# Side-chain changes in a nanobody against a Rap1a immunity protein domain

The target was a Rap1a immunity protein domain-containing protein from Alphaproteobacteria: MRHLLLPAAAISLFAAPVQAMPVREFIARWTAVGKLGEMARLDPELRRLVNELEAILEAWRADVDKGKATGEPIACPPPRGQAKFDSDKLMAYFKALSPAEQEVELKDGLYAYLNKTYPCPMA

The starting binder was a 120-residue nanobody (VHH): EVQLVESGGGLVQPGGSLTLSCAASGSLFSKDILAWYRQAPGKKRELVAGMAGSGKTLYMDSVKGRFTISRDNAKNSVYLQMNSLRAEDTAVYYCAAHTPRSDILWDEYWGQGTLVTVSS

Modelled complex:
Amino acid sequence: MRHLLLPAAAISLFAAPVQAMPVREFIARWTAVGKLGEMARLDPELRRLVNELEAILEAWRADVDKGKATGEPIACPPPRGQAKFDSDKLMAYFKALSPAEQEVELKDGLYAYLNKTYPCPMA
Amino acid sequence: EVQLVESGGGLVQPGGSLTLSCAASGSLFSKDILAWYRQAPGKKRELVAGMAGSGKTLYMDSVKGRFTISRDNAKNSVYLQMNSLRAEDTAVYYCAAHTPRSDILWDEYWGQGTLVTVSS
Repeated sequence: MRHLLLPAAAISLFAAPVQAMPVREFIARWTAVGKLGEMARLDPELRRLVNELEAILEAWRADVDKGKATGEPIACPPPRGQAKFDSDKLMAYFKALSPAEQEVELKDGLYAYLNKTYPCPMA
Repeated sequence: EVQLVESGGGLVQPGGSLTLSCAASGSLFSKDILAWYRQAPGKKRELVAGMAGSGKTLYMDSVKGRFTISRDNAKNSVYLQMNSLRAEDTAVYYCAAHTPRSDILWDEYWGQGTLVTVSS
């Protein structure tokens, strides 16, 4: 399982993304950098894409925690550090979306994937 | 943990050659991806050459045929042979190791850099 790192140098005011990329664009960019195989880690594009995922994963985890405090969690993942993230499964999920569904913002697409992956038990 | 120390930089005339060395203070893992980056004044750091754990190499276009990355596991070292040097090769050169931990998580280790100046 990969655990995404927050940018180490981010002491300044956290800026929300100005332009949210659609799932379609993320698929294209991820696929393009992936052509480098194991060398993809040397390309700054991969770092940029991973940082986008990391920011959304942190926001999602915060929303999960908030929902637990109010008794209405959006998802029920394992505790932090115990959940495994699988980029191949995420890509398979995104690629299976219809063209219209791929036009949603990456954040919304990733939330849908994560919420589906970690459903809460029935009450 | 890996610590990296570059050496071999200096002043060289155009057309000359230089060998950069990078000594690692720990064992490099077989899956580590080793690379040389450079940063010229006022420019962004850029990838120069990389070598995967498989031995596959990658070079930026402007250095292909002139630069060769290599590793010596017995000496725990990475090298960059630079031939036919040009003024535009002037930069601080950094050795880096990228150690995978999972499918999208990796550690990065960087040296402090060594200056290469190509000037007539």

Numbering runs sequentially along each chain and follows no antibody scheme. All structures and binding effects here were inferred by computation rather than observed.

The site was mostly helical, with target Glu38, Met39, Arg41 and Leu42 at its centre. Binder Ile33, Ala35, Leu47 and His98 gathered around target Leu42, whose backbone took a hydrogen bond from the binder's framework Tyr37. CDR2 lay against target Glu38 and Met39. CDR3 ran past target Arg41 to hydrophobic surface formed by Trp30, Leu46, Val50 and Phe85, and binder Glu108 made a salt bridge with target Arg47.

Each candidate was built on, and compared with, the best design so far, called the reference.

## Candidate 1: p.Ala52Gly and p.His98Val

In the starting binder, Ala52 of CDR2 rested on target Glu38 and Met39, and His98 of CDR3 lay against target Arg41 and Leu42. Computed against that design, the pair was strongly positive for binding and became the reference.

Val98 kept the contact with target Arg41, while Gly52 only grazed the helix. The backbones of binder Gly53 and Ser54 gained hydrogen bonds to target Glu38, and that of binder Asp103 lost its bond to target Arg41. Glycine may have let CDR2 settle differently, or compact, nonpolar valine may have fitted better than histidine; this comparison could not separate them.

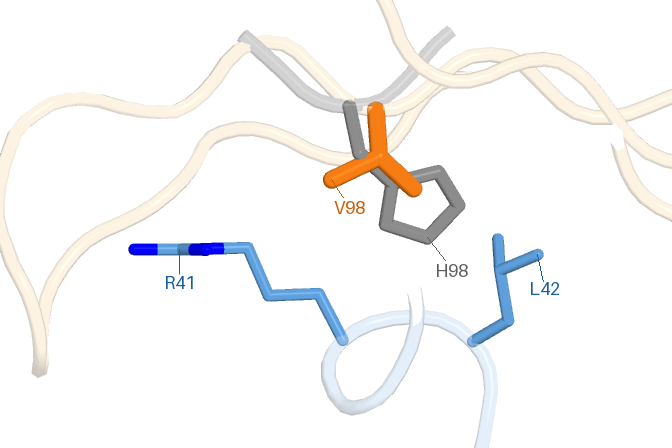
Binder p.His98Val beside target Arg41 and Leu42, with the old side chain gray, the new one orange and target residues blue. These views use one predicted model apiece and draw its polar contacts as dashes; some don't hold up in repeat predictions, and the text doesn't count them.

## Candidate 2: p.Gly52Ala and p.Val98Phe

Binder Gly52 brushed target Glu38 and Met39, and binder Val98 leaned on target Arg41. In the prediction, these changes appeared detrimental to binding, and the reference stood.

Ala52 regained its packing, Phe98 met target Leu42 instead of Arg41, and target Glu38 lost its contacts with binder Ile33 and Gly53. With both histidine and phenylalanine on the losing side, a ring at 98 looked too bulky, although each had been paired with Ala52.

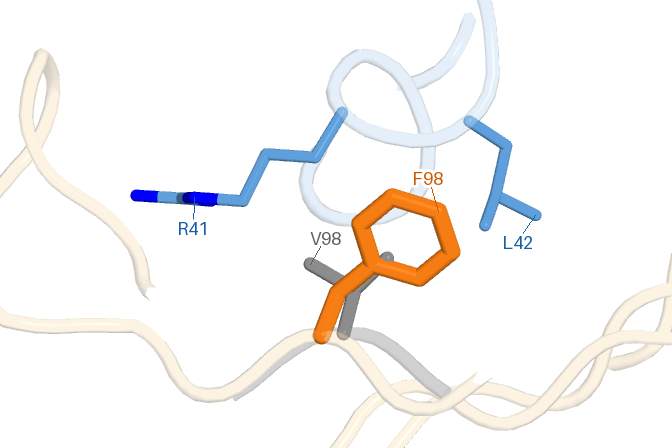
Binder p.Val98Phe with target Arg41 and Leu42.

## Candidate 3: p.Gly52Ala and p.Lys56Ser

Both changes lay in CDR2, where Lys56 packed against target Met39 and Gly52 skimmed target Glu38 and Met39. This variant was predicted to bind about as well as the reference and was not carried forward.

Ala52 rested on target Glu38, which again lost binder Ile33 and Gly53 as partners, and Ser56 scarcely reached target Met39. Unless the changes cancelled, neither glycine nor lysine mattered much, which pointed toward position 98 as the larger influence in the earlier candidates.

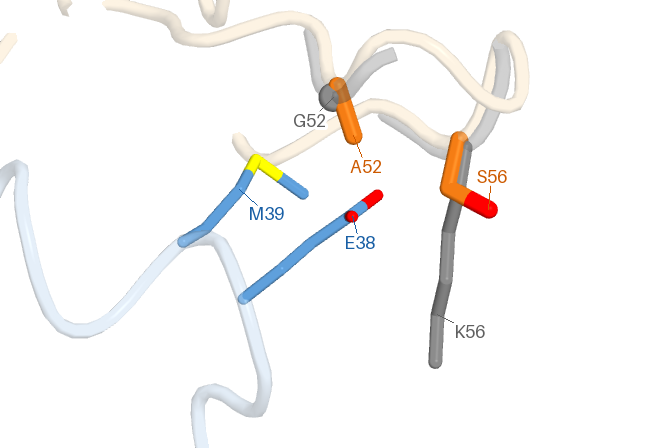
Binder p.Gly52Ala and p.Lys56Ser with target Glu38 and Met39.

## Candidate 4: p.Ala35Leu and p.Ser102Gly

Ala35 in CDR1 sat against target Leu42, while Ser102 in CDR3 hydrogen-bonded through its backbone to target Arg41. The predicted call was a large reduction in binding, so both changes were dropped.

The complex could not be modelled with confidence, leaving no new contacts to trust. Leucine may have crowded target Leu42 where a methyl group had fitted, and glycine may have loosened CDR3.

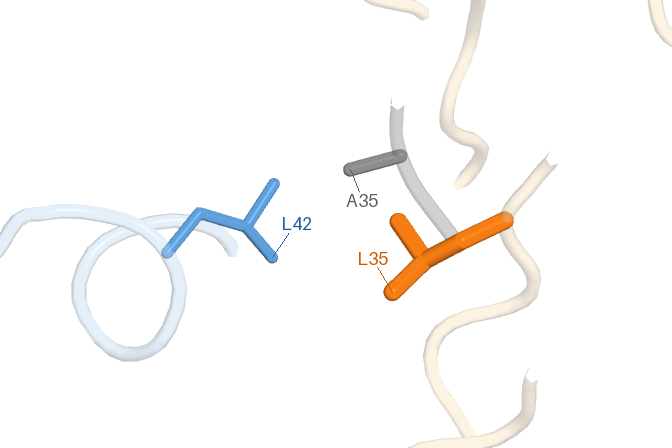
Binder p.Ala35Leu with target Leu42.

## Candidate 5: p.Gly50His and p.Ile104Phe

Gly50 in CDR2 lay just within reach of target Met39 and Leu42, and Ile104 in CDR3 nestled against target Val50 and Phe85. Computed against the reference, the outcome was strongly negative for binding, and neither change was kept.

No reliable pose emerged. Both changes added a rigid ring close to the target, so crowding at either position was a plausible cause.

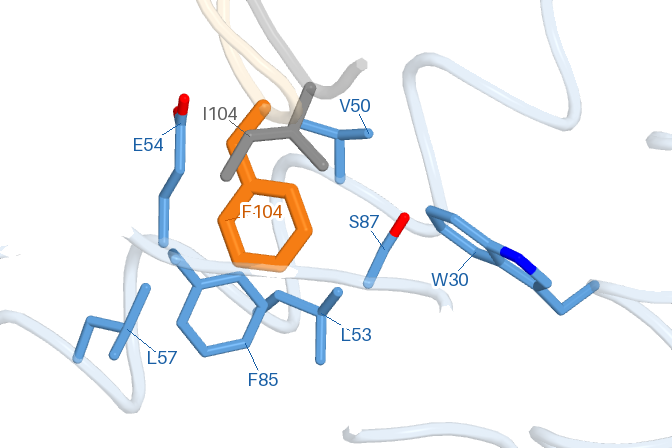
Binder p.Ile104Phe among target residues including Trp30, Val50, Leu53 and Phe85.

## Candidate 6: p.Gly52Ala and p.Ser102Glu

Binder Gly52 made only glancing contact with target Glu38 and Met39, and the backbone of binder Ser102 held target Arg41. The changes appeared inconsequential for predicted binding, leaving the reference in place.

Ala52 packed against both target neighbours, while Glu102 merely brushed target Lys84. The CDR2 backbone bonds to target Glu38 disappeared, as did binder Pro100's contact with target Arg41. Binder Asp103, however, recovered its backbone bond to that arginine and settled against target Phe85 and Asp86. The loops seemed able to trade contacts at little net cost.

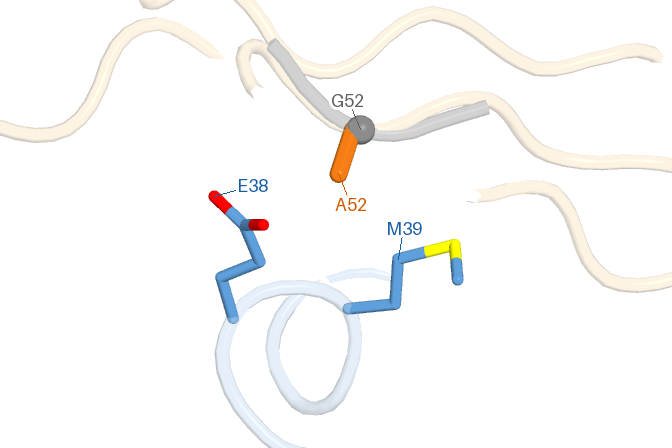
Binder p.Gly52Ala with target Glu38 and Met39.

## Candidate 7: p.Pro100Asp, p.Ser102Gln and p.Asp103Gln

In CDR3, Pro100 and the Ser102 backbone engaged target Arg41. Binder Asp103 hydrogen-bonded to the side chain and backbone of target Ser87, despite the like charge of target Asp86 nearby. The variant was predicted to bind far worse and was set aside.

Asp100 formed a salt bridge with target Arg41, but Gln102 found no steady partner, and Gln103 left target Ser87 for Phe85. Target Glu38 also lost binder Ile33's packing and Ser54's backbone bond. The charges looked better matched, yet that apparently could not repay the lost hydrogen bonds or the loss of proline's restraint on the loop.

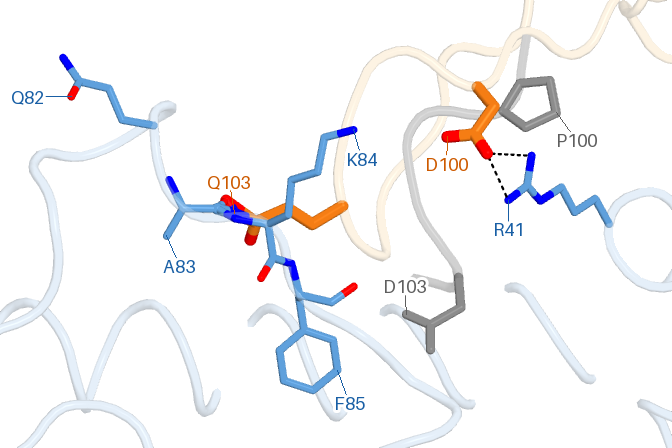
Binder p.Asp103Gln and p.Pro100Asp with target Arg41 and Gln82 through Phe85, the old binder laid onto the new pose.

## Candidate 8: p.Ile33Phe, p.Leu58Phe and p.Ser102Trp

Ile33 in CDR1 spanned target Glu38, Arg41 and Leu42, Leu58 in CDR2 covered target Met39, and binder Ser102 made its backbone bond to target Arg41. The prediction was sharply reduced binding, and the reference was retained.

The variant's placement was too uncertain to read contacts from. Aromatic side chains offer more surface to bury, but only where there is room, and these may have held the binder off the helix.

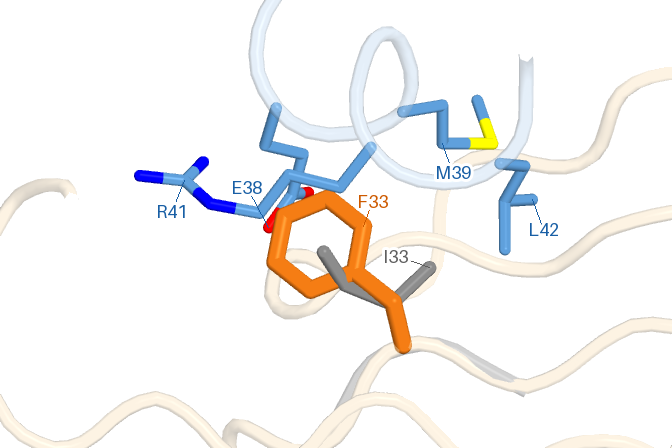
Binder p.Ile33Phe, laid onto the reference pose, with target Glu38, Met39, Arg41 and Leu42.

## Candidate 9: p.Ile104Arg and p.Trp106Asp

Binder Ile104 touched target Val50 and Phe85, while Trp106, also in CDR3, stretched across target Arg41, Leu46, Arg47 and Val50. Relative to the reference, the computed effect on binding was heavily negative, and the pair was discarded.

There was no dependable model of the complex. Aspartate might seem a good partner for the target's arginines, but the changes probably removed substantial nonpolar packing and put charges where shedding water would be costly.

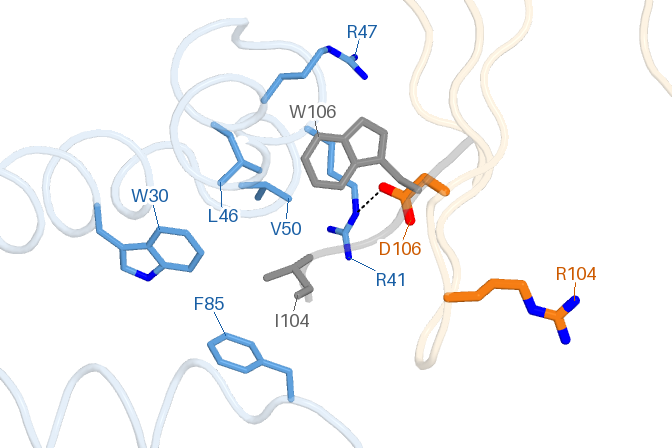
Binder p.Trp106Asp and p.Ile104Arg with target Trp30, Arg41, Leu46, Arg47, Val50 and Phe85.

## Candidate 10: p.Gly52Pro, p.Ser54Pro and p.Asp103Tyr

Binder Gly52 grazed target Glu38 and Met39, and binder Ser54 bonded to that glutamate through backbone and side chain. Binder Asp103 held target Ser87. These changes appeared severely detrimental to modelled binding and went no further.

No pose could be assigned with confidence. Proline restricts the backbone and lacks an amide hydrogen, so it may have disrupted the CDR2 turn, while tyrosine was unlikely to reproduce aspartate's short-reach hydrogen bonds.

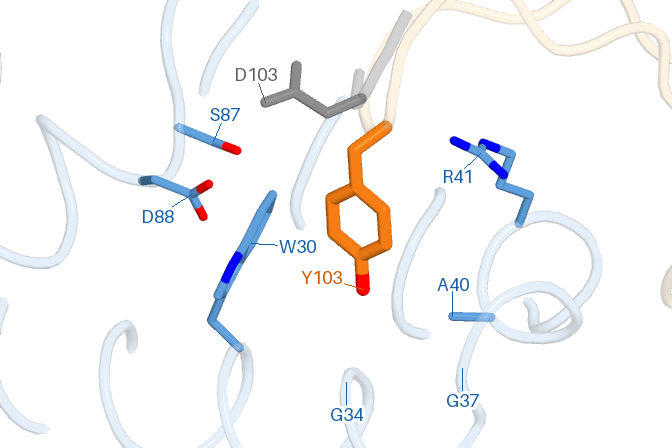
Binder p.Asp103Tyr among target residues including Trp30, Arg41, Ser87 and Asp88.

## Candidate 11: p.Gly52Ala, p.Thr99Arg and p.Ile104Leu

Binder Gly52 lightly touched target Glu38 and Met39, Thr99 in CDR3 had no steady target contact, and binder Ile104 lay on target Val50 and Phe85. This variant was predicted to bind better and became the reference.

Leu104 kept both partners and also reached target Leu53. Ala52 packed against target Glu38 and Met39, binder Asp103 regained its backbone bond to target Arg41, and binder Ile33 lost target Glu38. Leucine's different branching may have helped, but no change was isolated. Arg99 had no steady target partner either, so contacts could not explain any contribution from it.

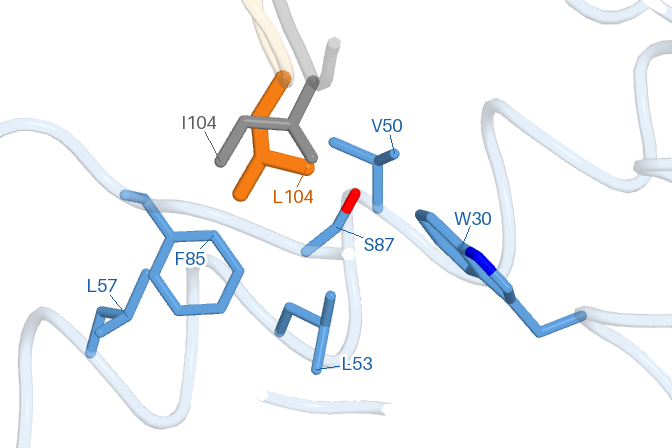
Binder p.Ile104Leu with target Trp30, Val50, Leu53, Leu57, Phe85 and Ser87.

## Candidate 12: p.Met51Arg and p.Val98Tyr

Met51 in CDR2 hardly reached target Met39, and binder Val98 now contacted both target Arg41 and Leu42. The predicted call was reduced binding, so the reference stayed.

Both new residues kept those contacts, which explained little. Binder Asp103 lost its backbone bond to target Arg41, but so had it in candidate 1. The result fitted a dislike of rings at 98, although Arg51 could also have disturbed CDR2.

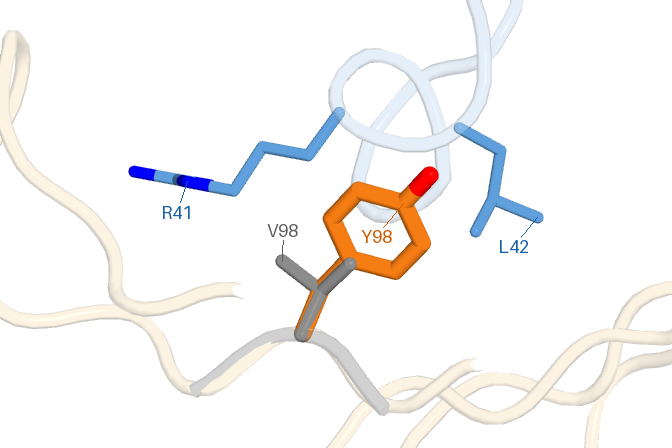
Binder p.Val98Tyr with target Arg41 and Leu42.

## Candidate 13: p.Leu34Phe, p.Gly50Pro and p.Ala52Pro

Leu34 in CDR1 skimmed target Leu42, binder Gly50 skimmed target Met39 and Leu42, and binder Ala52 rested on target Glu38 and Met39. Computed against the reference, the set was strongly negative for binding and was not kept.

Both prolines packed against the helix, and binder Ile33 gained target Glu38 and Met39. However, Phe34 made no steady contact, binder Leu47 left target Leu42, and binder Asp103 lost its bond to target Arg41. The changes may have distorted the strands that cradled target Leu42.

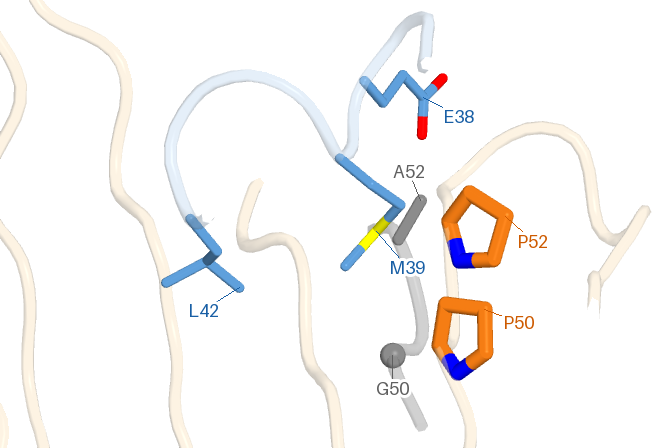
Binder p.Ala52Pro and p.Gly50Pro with target Glu38, Met39 and Leu42.

## Candidate 14: p.Leu58Phe and p.Trp106Ile

Binder Leu58 lay against target Met39, and binder Trp106 covered target Arg41, Leu46, Arg47 and Val50. The pair appeared highly detrimental to predicted binding and was dropped.

The modelled complex was unreliable. Isoleucine, though hydrophobic, probably could not span the surface that the broad indole had covered. Phe58 could also have been responsible, having now featured in two large losses.

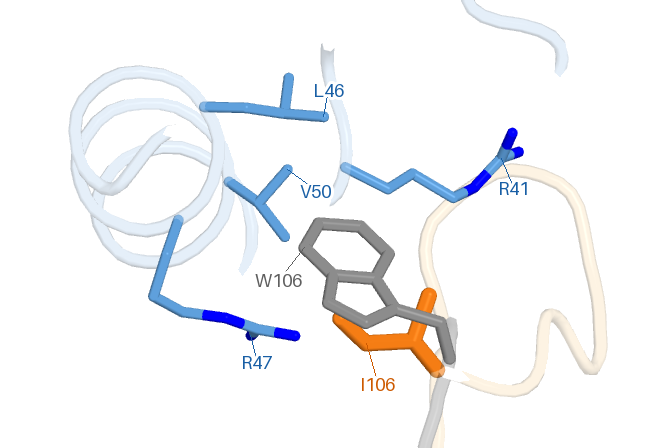
Binder p.Trp106Ile with target Arg41, Leu46, Arg47 and Val50.

## Candidate 15: p.Pro100Ile and p.Leu104Ile

Binder Pro100 leaned on target Arg41, and binder Leu104 touched target Val50, Leu53 and Phe85. The variant was predicted to bind better and became the reference.

Ile100 stayed on target Arg41, Ile104 gave up target Leu53, and binder Ile33 gained target Glu38 and Met39. Hydrogen bonds from binder Ser54 to target Glu38 and from the binder's Ser102 backbone to target Arg41 were lost. Ile100 may have suited the arginine's aliphatic stem or let the loop reseat, though it was never tested alone. Reaching target Leu53 was evidently dispensable.

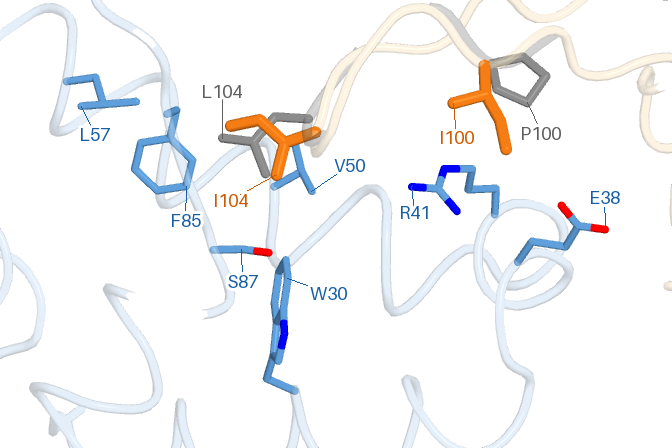
Binder p.Leu104Ile and p.Pro100Ile among target residues including Trp30, Glu38, Arg41, Val50 and Phe85.

## The final design: p.His98Val, p.Thr99Arg and p.Pro100Ile

Candidate 15 was the best overall, with a confidently modelled interface and far better predicted binding than the start. Positions 52 and 104 had returned to their starting residues, leaving three adjacent CDR3 changes.

Its sequence was: EVQLVESGGGLVQPGGSLTLSCAASGSLFSKDILAWYRQAPGKKRELVAGMAGSGKTLYMDSVKGRFTISRDNAKNSVYLQMNSLRAEDTAVYYCAAVRIRSDILWDEYWGQGTLVTVSS

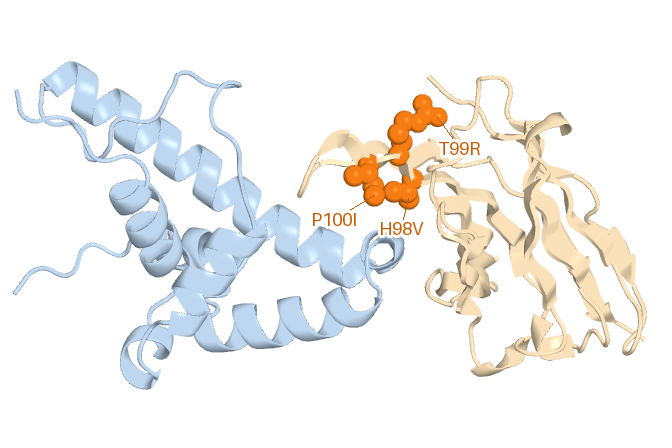
The whole final complex, with the target pale blue, the binder pale orange and side chains that differ from the start as orange spheres.

## What this target wants from a binder

The predictions favored a close, largely aliphatic fit around target Met39, Arg41 and Leu42. On the binder, that meant small residues at 35, 50 and 52, medium nonpolar ones at 33, 47 and 58, valine at 98 and isoleucine at 100. They also favored isoleucine or leucine at 104 against target Val50 and Phe85, and a broad tryptophan at 106. The best design retained polar links from binder Tyr37 to the target Leu42 backbone, binder Asp103 to target Ser87, and binder Glu108 to target Arg47.

Binder positions 56 and 102 appeared to tolerate some substitution. The predictions disfavored candidates with added bulk around target Leu42, rings at binder 58 or 98, prolines in CDR2, charges at 104 and 106, or replacements for Asp103. Because every change came with others, these preferences were inferred from combinations, in which shape and fit seemed to matter more than any one added hydrogen bond or salt bridge.